# Mutating a nanobody against a bacterial THUMP domain-containing protein

The target is a bacterial THUMP domain-containing protein: MKVEDPIGFLETIHNLVTEDPHLLHILSRVVPATKTFDFKTADEFEENVTKAVLSWLPKIADRSFHVRMHRRGLKTQLSSQIEEHLLDEELLRALEENGKSGEITFEDPDAIISVETVGERAGLSLWTRDDLRRYPFLGMD

The starting nanobody, numbered sequentially along its chain, is: QVQLVESGGGLVQAEGSLRLSCLVSGDIPYIPALGWYRQAPGKQREFVARIIRGGITEYADSVRGRFTISKDNSKKTLYLQMGSLQPEDTAVYYCRLLWGTIYWGQGTQVTVSS

Folding the sequences together gives this model.
Amino acid sequence: MKVEDPIGFLETIHNLVTEDPHLLHILSRVVPATKTFDFKTADEFEENVTKAVLSWLPKIADRSFHVRMHRRGLKTQLSSQIEEHLLDEELLRALEENGKSGEITFEDPDAIISVETVGERAGLSLWTRDDLRRYPFLGMD
Amino acid sequence: QVQLVESGGGLVQAEGSLRLSCLVSGDIPYIPALGWYRQAPGKQREFVARIIRGGITEYADSVRGRFTISKDNSKKTLYLQMGSLQPEDTAVYYCRLLWGTIYWGQGTQVTVSS
């Protein structure tokens, strides 16, 4: 889901959950996308998603992070596990190439790069530790 | 500059075997995610097998149990051992590398006669 104001959208959800905490059990996964693209093949997906995550390299430099992918659809040409590993590897390679460090971690990372696919459309977002603390529903699986 | 060169294709009878090789040349300190794809005439290029960091492998359902992917980091070479070949496996097989961008080899023809 792409929104024009991702932070404003998240603040609306935050306020709703603050007023009624039971909404967390209903809002199981709400992740706005800040970048989107269409693809027809796994090759198109991997080329476009790699360019997109590499554009965030300065925001993850010298930090802990991981790529989290969620896909939907009966027919899928992608494996979330394989694509997550490919993107983590590309990010680590790019950091090393730029003289920076980084660490892949799944527990309490400094940042999460979220990749969502529905059919032939992908949406991406990057969330920092401050984002995850204010909007804990971003970290829910 | 990175280049991928496939070899080992050819004509083989059904139920036969072939081993494809992909030599990675260029200034790469290690071989990251590598895979094999194939394209039959009139069809889209499709995934066959890949191997990534840590030795994790993935296979398309159509080749699982018949094909084995492996790599030799010292020789910078990716292999695809293809067994129990069928006419449906006839295609141009491509080696693919993700290293900052996607690199493709020129492809090697595999033809399985019935």
């Amino acid at each position: 889901m792409k929104v024009e104001d991702p932070i404003g959208f998240l603040e609306t959800i935050h306020n709703l959950v603050t007023e009624d905490p039971h909404l967390l059990h209903i809002l199981s996964r709400v992740v706005p996308a800040t970048k989107t693209f269409d693809f027809k093949t796994a090759d198109e997906f991997e080329e476009n998603v790699t360019k997109a995550v590499l554009s965030w390299l300065p925001k993850i430099a010298d930090r802990s992070f991981h790529v989290r992918m969620h896909r939907r659809g009966l027919k899928t040409q992608l494996s979330s596990q394989i694509e997550e590993h490919l993107l983590d590897e590309e990010l680590l390679r790019a950091l090393e190439e730029n003289g920076k460090s980084g660490e892949i971690t799944f527990e309490d990372p400094d940042a999460i790069i979220s990749v969502e696919t529905v059919g032939e459309r992908a949406g991406l977002s990057l969330w920092t530790r401050d984002d995850l603390r204010r909007y804990p529903f971003l970290g829910m699986d | 500059q990175v280049q991928l060169v496939e070899s080992g294709g050819g004509l083989v009878q059904a139920e036969g075997s072939l081993r494809l090789s992909c030599l990675v040349s260029g200034d790469i300190p290690y071989i990251p995610a590598l895979g094999w794809y194939r394209q039959a005439p009139g069809k889209q290029r499709e995934f066959v097998a890949r191997i990534i960091r840590g030795g994790i492998t993935e296979y398309a359902d159509s080749v699982r149990g018949r094909f084995t992917i492996s790599k030799d980091n010292s020789k910078k070479t990716l292999y695809l051992q293809m067994g129990s070949l069928q006419p449906e496996d006839t295609a141009v097989y491509y080696c693919r590398l993700l290293w900052g961008t996607i690199y493709w080899g020129q492809g090697t023809q595999v033809t399985v006669s019935s």

Every structure and binding outcome here is computed, and none is measured.

## The CDR3 loop

Trial 1 considers W99Y, which raises predicted affinity relative to the starting design. The start has no reliable pose, whereas binder Y99 lies against R93 and E97 on a target helix and hydrogen bonds to E97. Tyrosine plausibly suits this pair, offering a ring to the arginine and a hydroxyl to the carboxylate. This variant becomes the current lead.

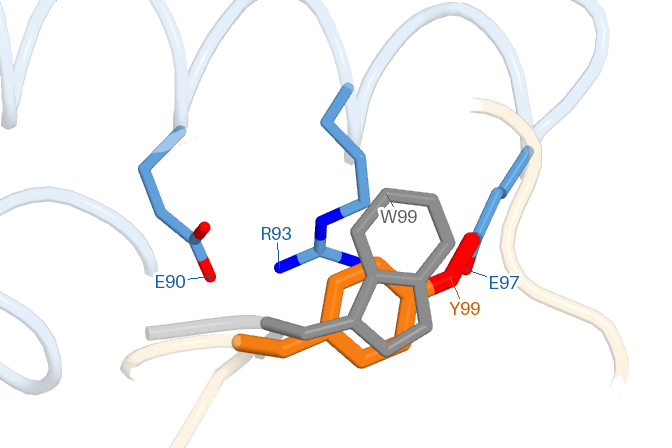
W99Y near target E90, R93 and E97, with the old side chain gray, the new one orange and target residues blue. Here and below, any dashes link polar atoms that lie close in one sampled model; a bond that most other predictions lack is treated as absent in the text.

In trial 2, the model says R96G+Y99F greatly weakens the interface. Binder R96 can no longer form salt bridges with target D43 and E46, position 99 loses its hydroxyl, and no convincing pose remains. This trial alone cannot apportion the damage.

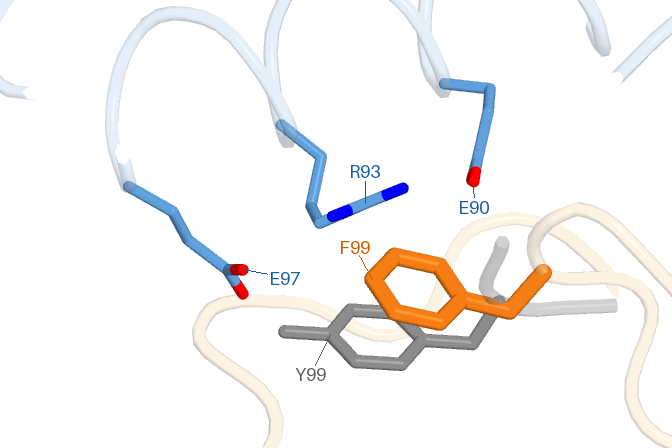
Y99F laid onto the earlier design's pose, near target E90, R93 and E97.

Carrying G100S+I102V in trial 3, the nanobody is predicted to be a weaker binder than the current lead. In the lead, the backbone of binder G100 hydrogen bonds to target E90, and binder I102 rests on target D43 and E47. The variant cannot be placed reliably, perhaps because serine restricts the loop or valine reaches less far.

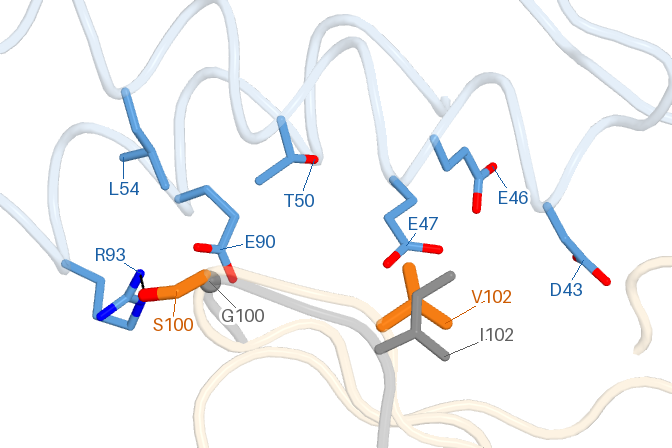
G100S+I102V near target D43, E46, E47, T50, L54, E90 and R93.

With Y99F alone in trial 4, the binder is expected to hold the target less firmly. Its pose becomes uncertain although only a hydroxyl is removed, suggesting that the hydrogen bond to target E97 matters. The larger loss in trial 2 implies that binder R96 contributes too.

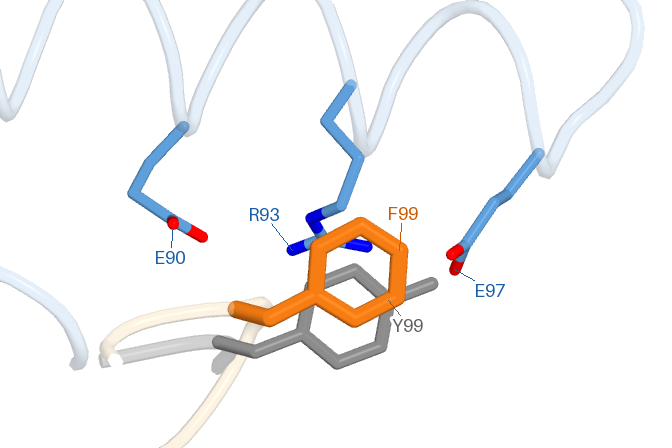
Y99F near target E90, R93 and E97.

Trial 5 evaluates T101R, and the modelled binder is about as tight as the current lead. Both side chains only graze target E47, so the added positive charge finds no salt bridge. The lead keeps T101.

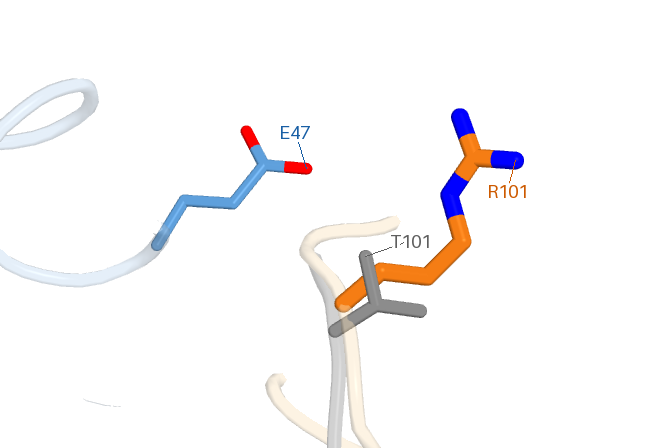
T101R near target E47.

## The loops facing the target's charged residues

What Y30T does in trial 6 is boost predicted binding. In CDR1, binder Y30 leans on target R93 and hydrogen bonds to its backbone, while threonine merely brushes target R93 and E97. However, binder R53 gains a salt bridge with target E96, so the smaller residue may let CDR2 settle more favorably. Y30T joins the current lead.

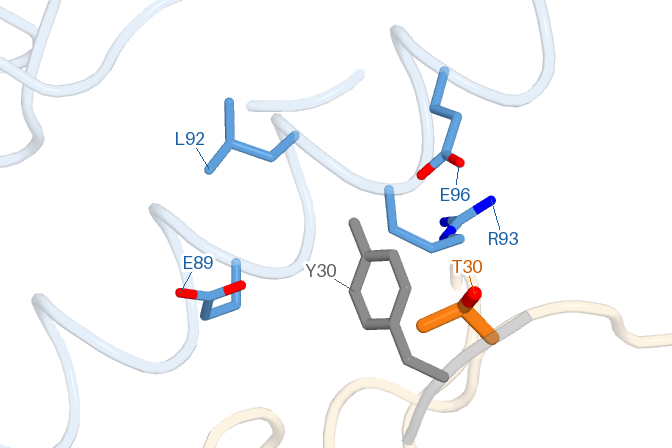
Y30T near target E89, L92, R93 and E96.

Consider R53Q+R96Y in trial 7: predicted affinity falls far below that of the current lead. Binder R53 pairs with target E89 and E96, and binder R96 with target D43 and E46. With both arginines replaced by neutral residues, no dependable pose emerges. This acidic surface probably needs complementary charge, though the two effects are not separated.

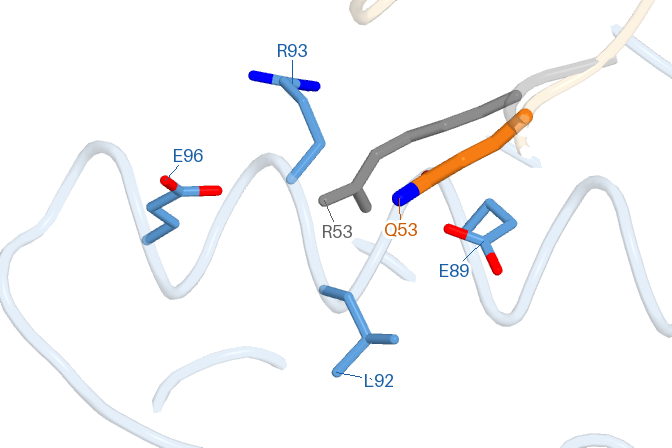
R53Q laid onto the earlier design's pose, near target E89, L92, R93 and E96.

According to the model, G100A+I102F in trial 8 weakens the interface severely. Binder position 100 trades its backbone hydrogen bond to target E90 for glancing contact with L54, E90 and R93. Binder F102 spreads over target E46, E47 and T50, where isoleucine meets only E47.

The pose also shifts. New contacts, including a hydrogen bond from binder Y37 to target E46, apparently fail to offset losses that include the salt bridge from binder R96 to target D43. Added bulk at either position could be responsible.

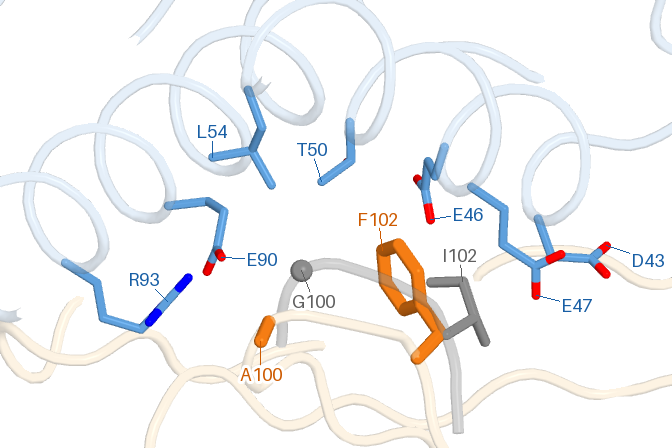
G100A+I102F near target D43, E46, E47, T50, L54, E90 and R93.

Carrying Y99R+T101S in trial 9, the nanobody is expected to bind much like the current lead. Binder R99 still lies against target R93 and replaces the hydrogen bond to E97 with a salt bridge, a gain that repulsion from R93 may cancel. Binder S101, like threonine, hardly touches the target. Neither mutation is kept.

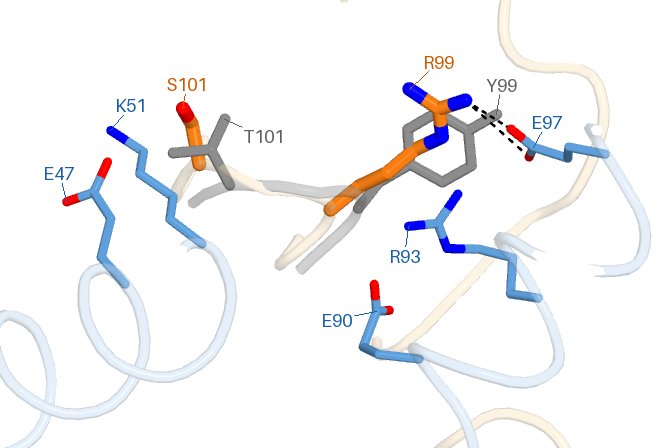
Y99R+T101S near target E47, K51, E90, R93 and E97.

## The helix around target L86 and E89

With I52V in trial 10, the modelled binder holds the target less firmly. This CDR2 residue leaves target L86 for H85 and E89. Binder R50 moves against L86 but loses its salt bridge to target E83, and binder R53 loses its bridge to E89. Valine may be too short to preserve the hydrophobic contact without disturbing its neighbors.

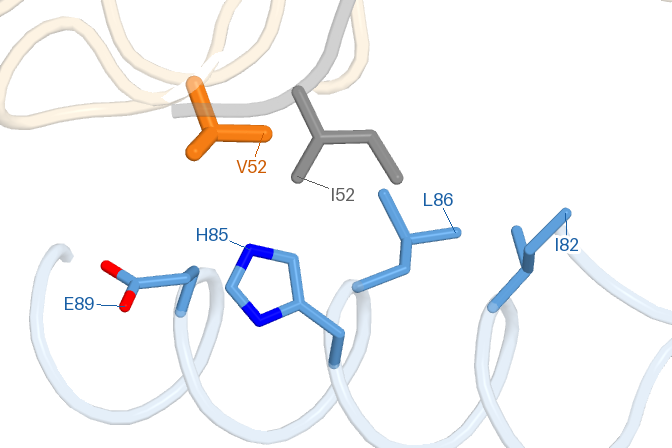
I52V near target I82, H85, L86 and E89.

Trial 11 evaluates I52L+G54S, and the result is a tighter predicted binder than the current lead. Binder L52 retains target L86 while adding H85 and E89. Binder S54 makes side-chain and backbone hydrogen bonds to E89, where glycine has no steady contact, and binder R53 exchanges its E89 salt bridge for a backbone hydrogen bond. Broader packing, new hydrogen bonds or both could explain the gain. Both mutations are carried forward.

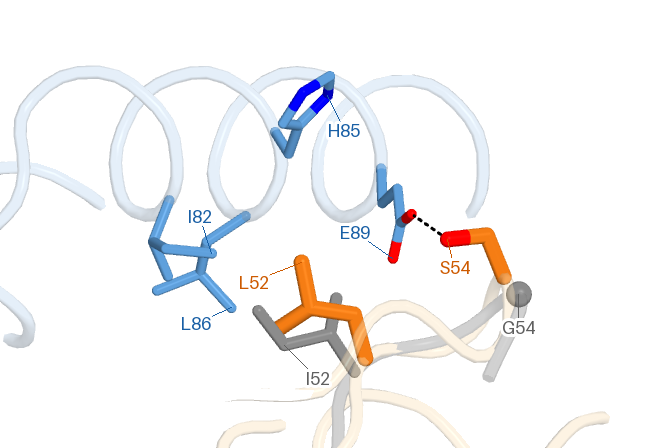
I52L+G54S near target I82, H85, L86 and E89.

What P32V does in trial 12 is leave predicted binding about as it is. Binder P32 only skims target R93, while valine sits against E89, E90 and R93. Binder L52 loses its contact with E89, however, so packing may simply be redistributed. The current lead keeps proline.

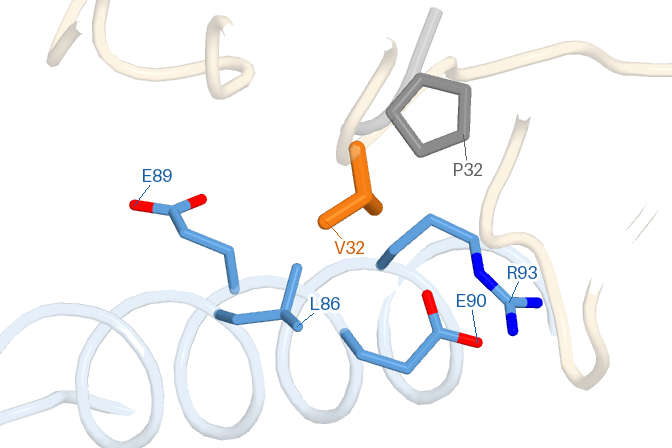
P32V near target L86, E89, E90 and R93.

Consider A33F+L98K in trial 13, which sharply lowers computed affinity. In the current lead, binder L98 rests on target L86 and binder A33 just reaches it. The variant has no trustworthy pose. A large ring could crowd this hydrophobic spot, and a lysine charge could be costly to bury there.

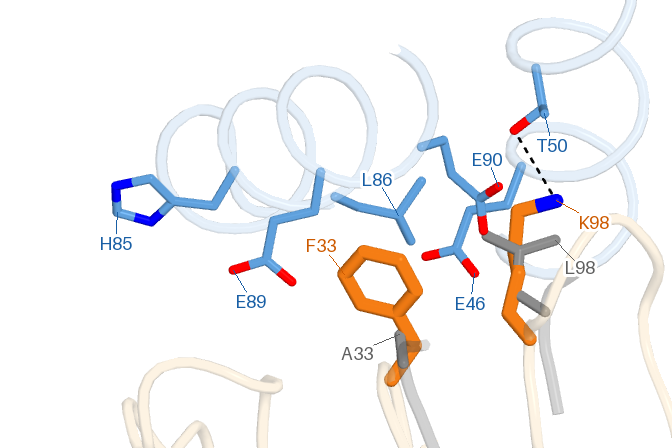
A33F+L98K near target E46, T50, H85, L86, E89 and E90.

In trial 14, the model says P32R+R53Y leaves the interface much weaker. Binder Y53 keeps the backbone hydrogen bond to target E89 but loses the salt bridge to E96. Binder R32 takes over that bridge and presses against target R93, which proline only skims. Supplying the charge from another loop appears insufficient, although the contacts do not explain so large a loss.

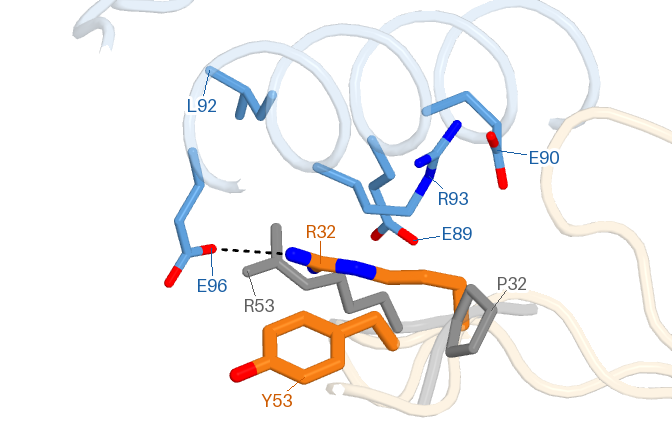
P32R+R53Y near target E89, E90, L92, R93 and E96.

Carrying R53N+L98Y in trial 15, the nanobody is predicted to be a far weaker binder than the current lead. Asparagine cannot reproduce the salt bridge from binder R53 to target E96, and tyrosine may be too bulky where binder L98 meets target L86. No credible pose results, and either mutation could be the cause.

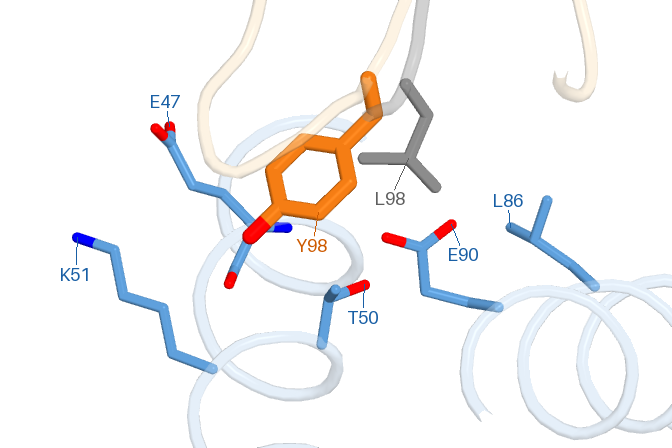
L98Y laid onto the earlier design's pose, near target E47, T50, K51, L86 and E90.

## In and around the binding loops

With L34M+T57I in trial 16, the binder is expected to hold the target more firmly. Neither position contacts the target steadily, before or after, though binder R53 gains packing against target R93. The contacts offer no direct explanation, and an indirect effect on loop shape is only a possibility. Both mutations enter the current lead.

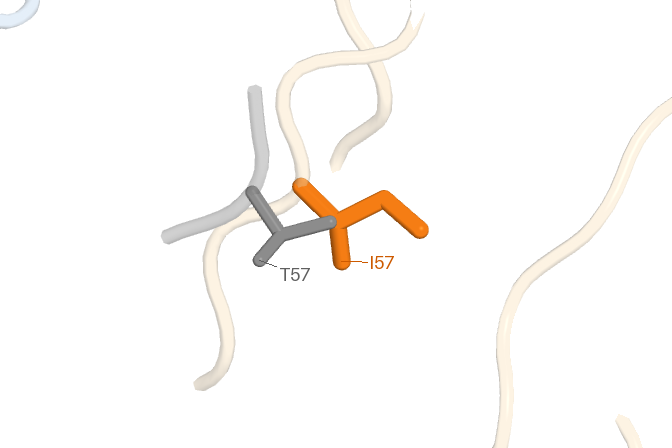
T57I, with no target residue close enough to be drawn.

Trial 17 evaluates G100E, and the modelled binder is looser than the current lead. Binder E100 reaches target L54, but the backbone hydrogen bond to target E90 disappears and the new carboxylate sits near target E97. Repulsion probably adds to the cost of replacing glycine, which the lead retains.

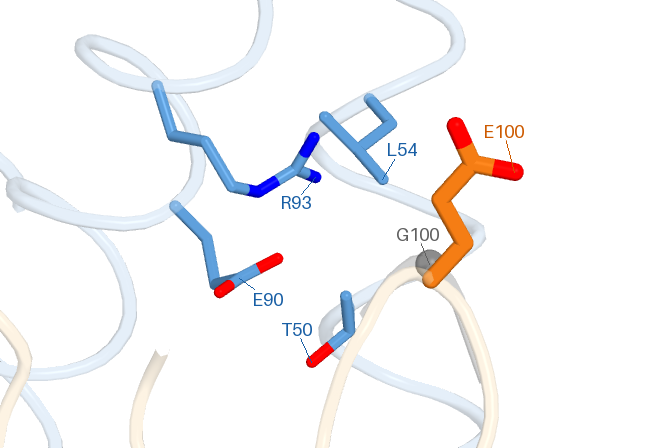
G100E near target T50, L54, E90 and R93.

## The whole interface

The best design carries Y30T+L34M+I52L+G54S+T57I+W99Y and is predicted to bind far better than the start, with moderate confidence in its modelled interface.

Its sequence is: QVQLVESGGGLVQAEGSLRLSCLVSGDIPTIPAMGWYRQAPGKQREFVARILRSGIIEYADSVRGRFTISKDNSKKTLYLQMGSLQPEDTAVYYCRLLYGTIYWGQGTQVTVSS

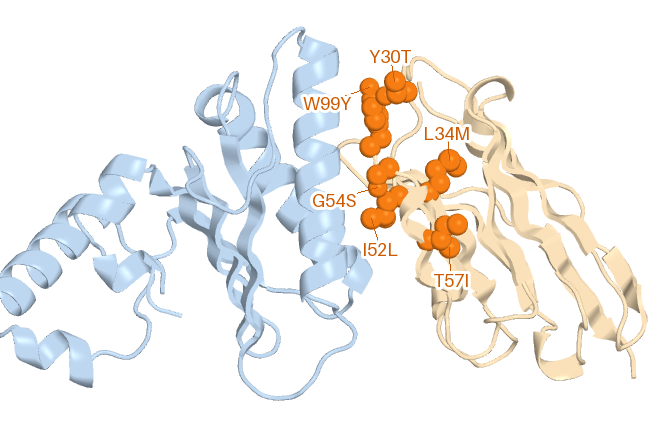
The final complex, with the target pale blue, the binder pale orange and side chains that differ from the start as orange spheres.

The predictions favor a binder that meets these acidic helices with well-placed arginines. Binder R50 pairs with target E46 and E83, binder R53 with target E96, and binder R96 with target D43 and E46. Around target L86, they favor medium-sized aliphatic side chains, here binder L52 and L98.

Hydrogen bonds complete the modelled fit. Binder position 99 appears to need a donor that reaches target E97, as tyrosine and arginine both do. Binder S54 offers a small polar side chain to target E89, and binder G100 offers its backbone to target E90. At binder position 30, the smaller threonine is preferred to tyrosine.

The predictions argue against shortening binder residue 52 to valine, removing the hydroxyl of Y99 or putting an acid at position 100. Every variant that replaces binder G100, R53, R96 or L98 fares worse, so these are best retained, although most of that evidence comes from paired mutations.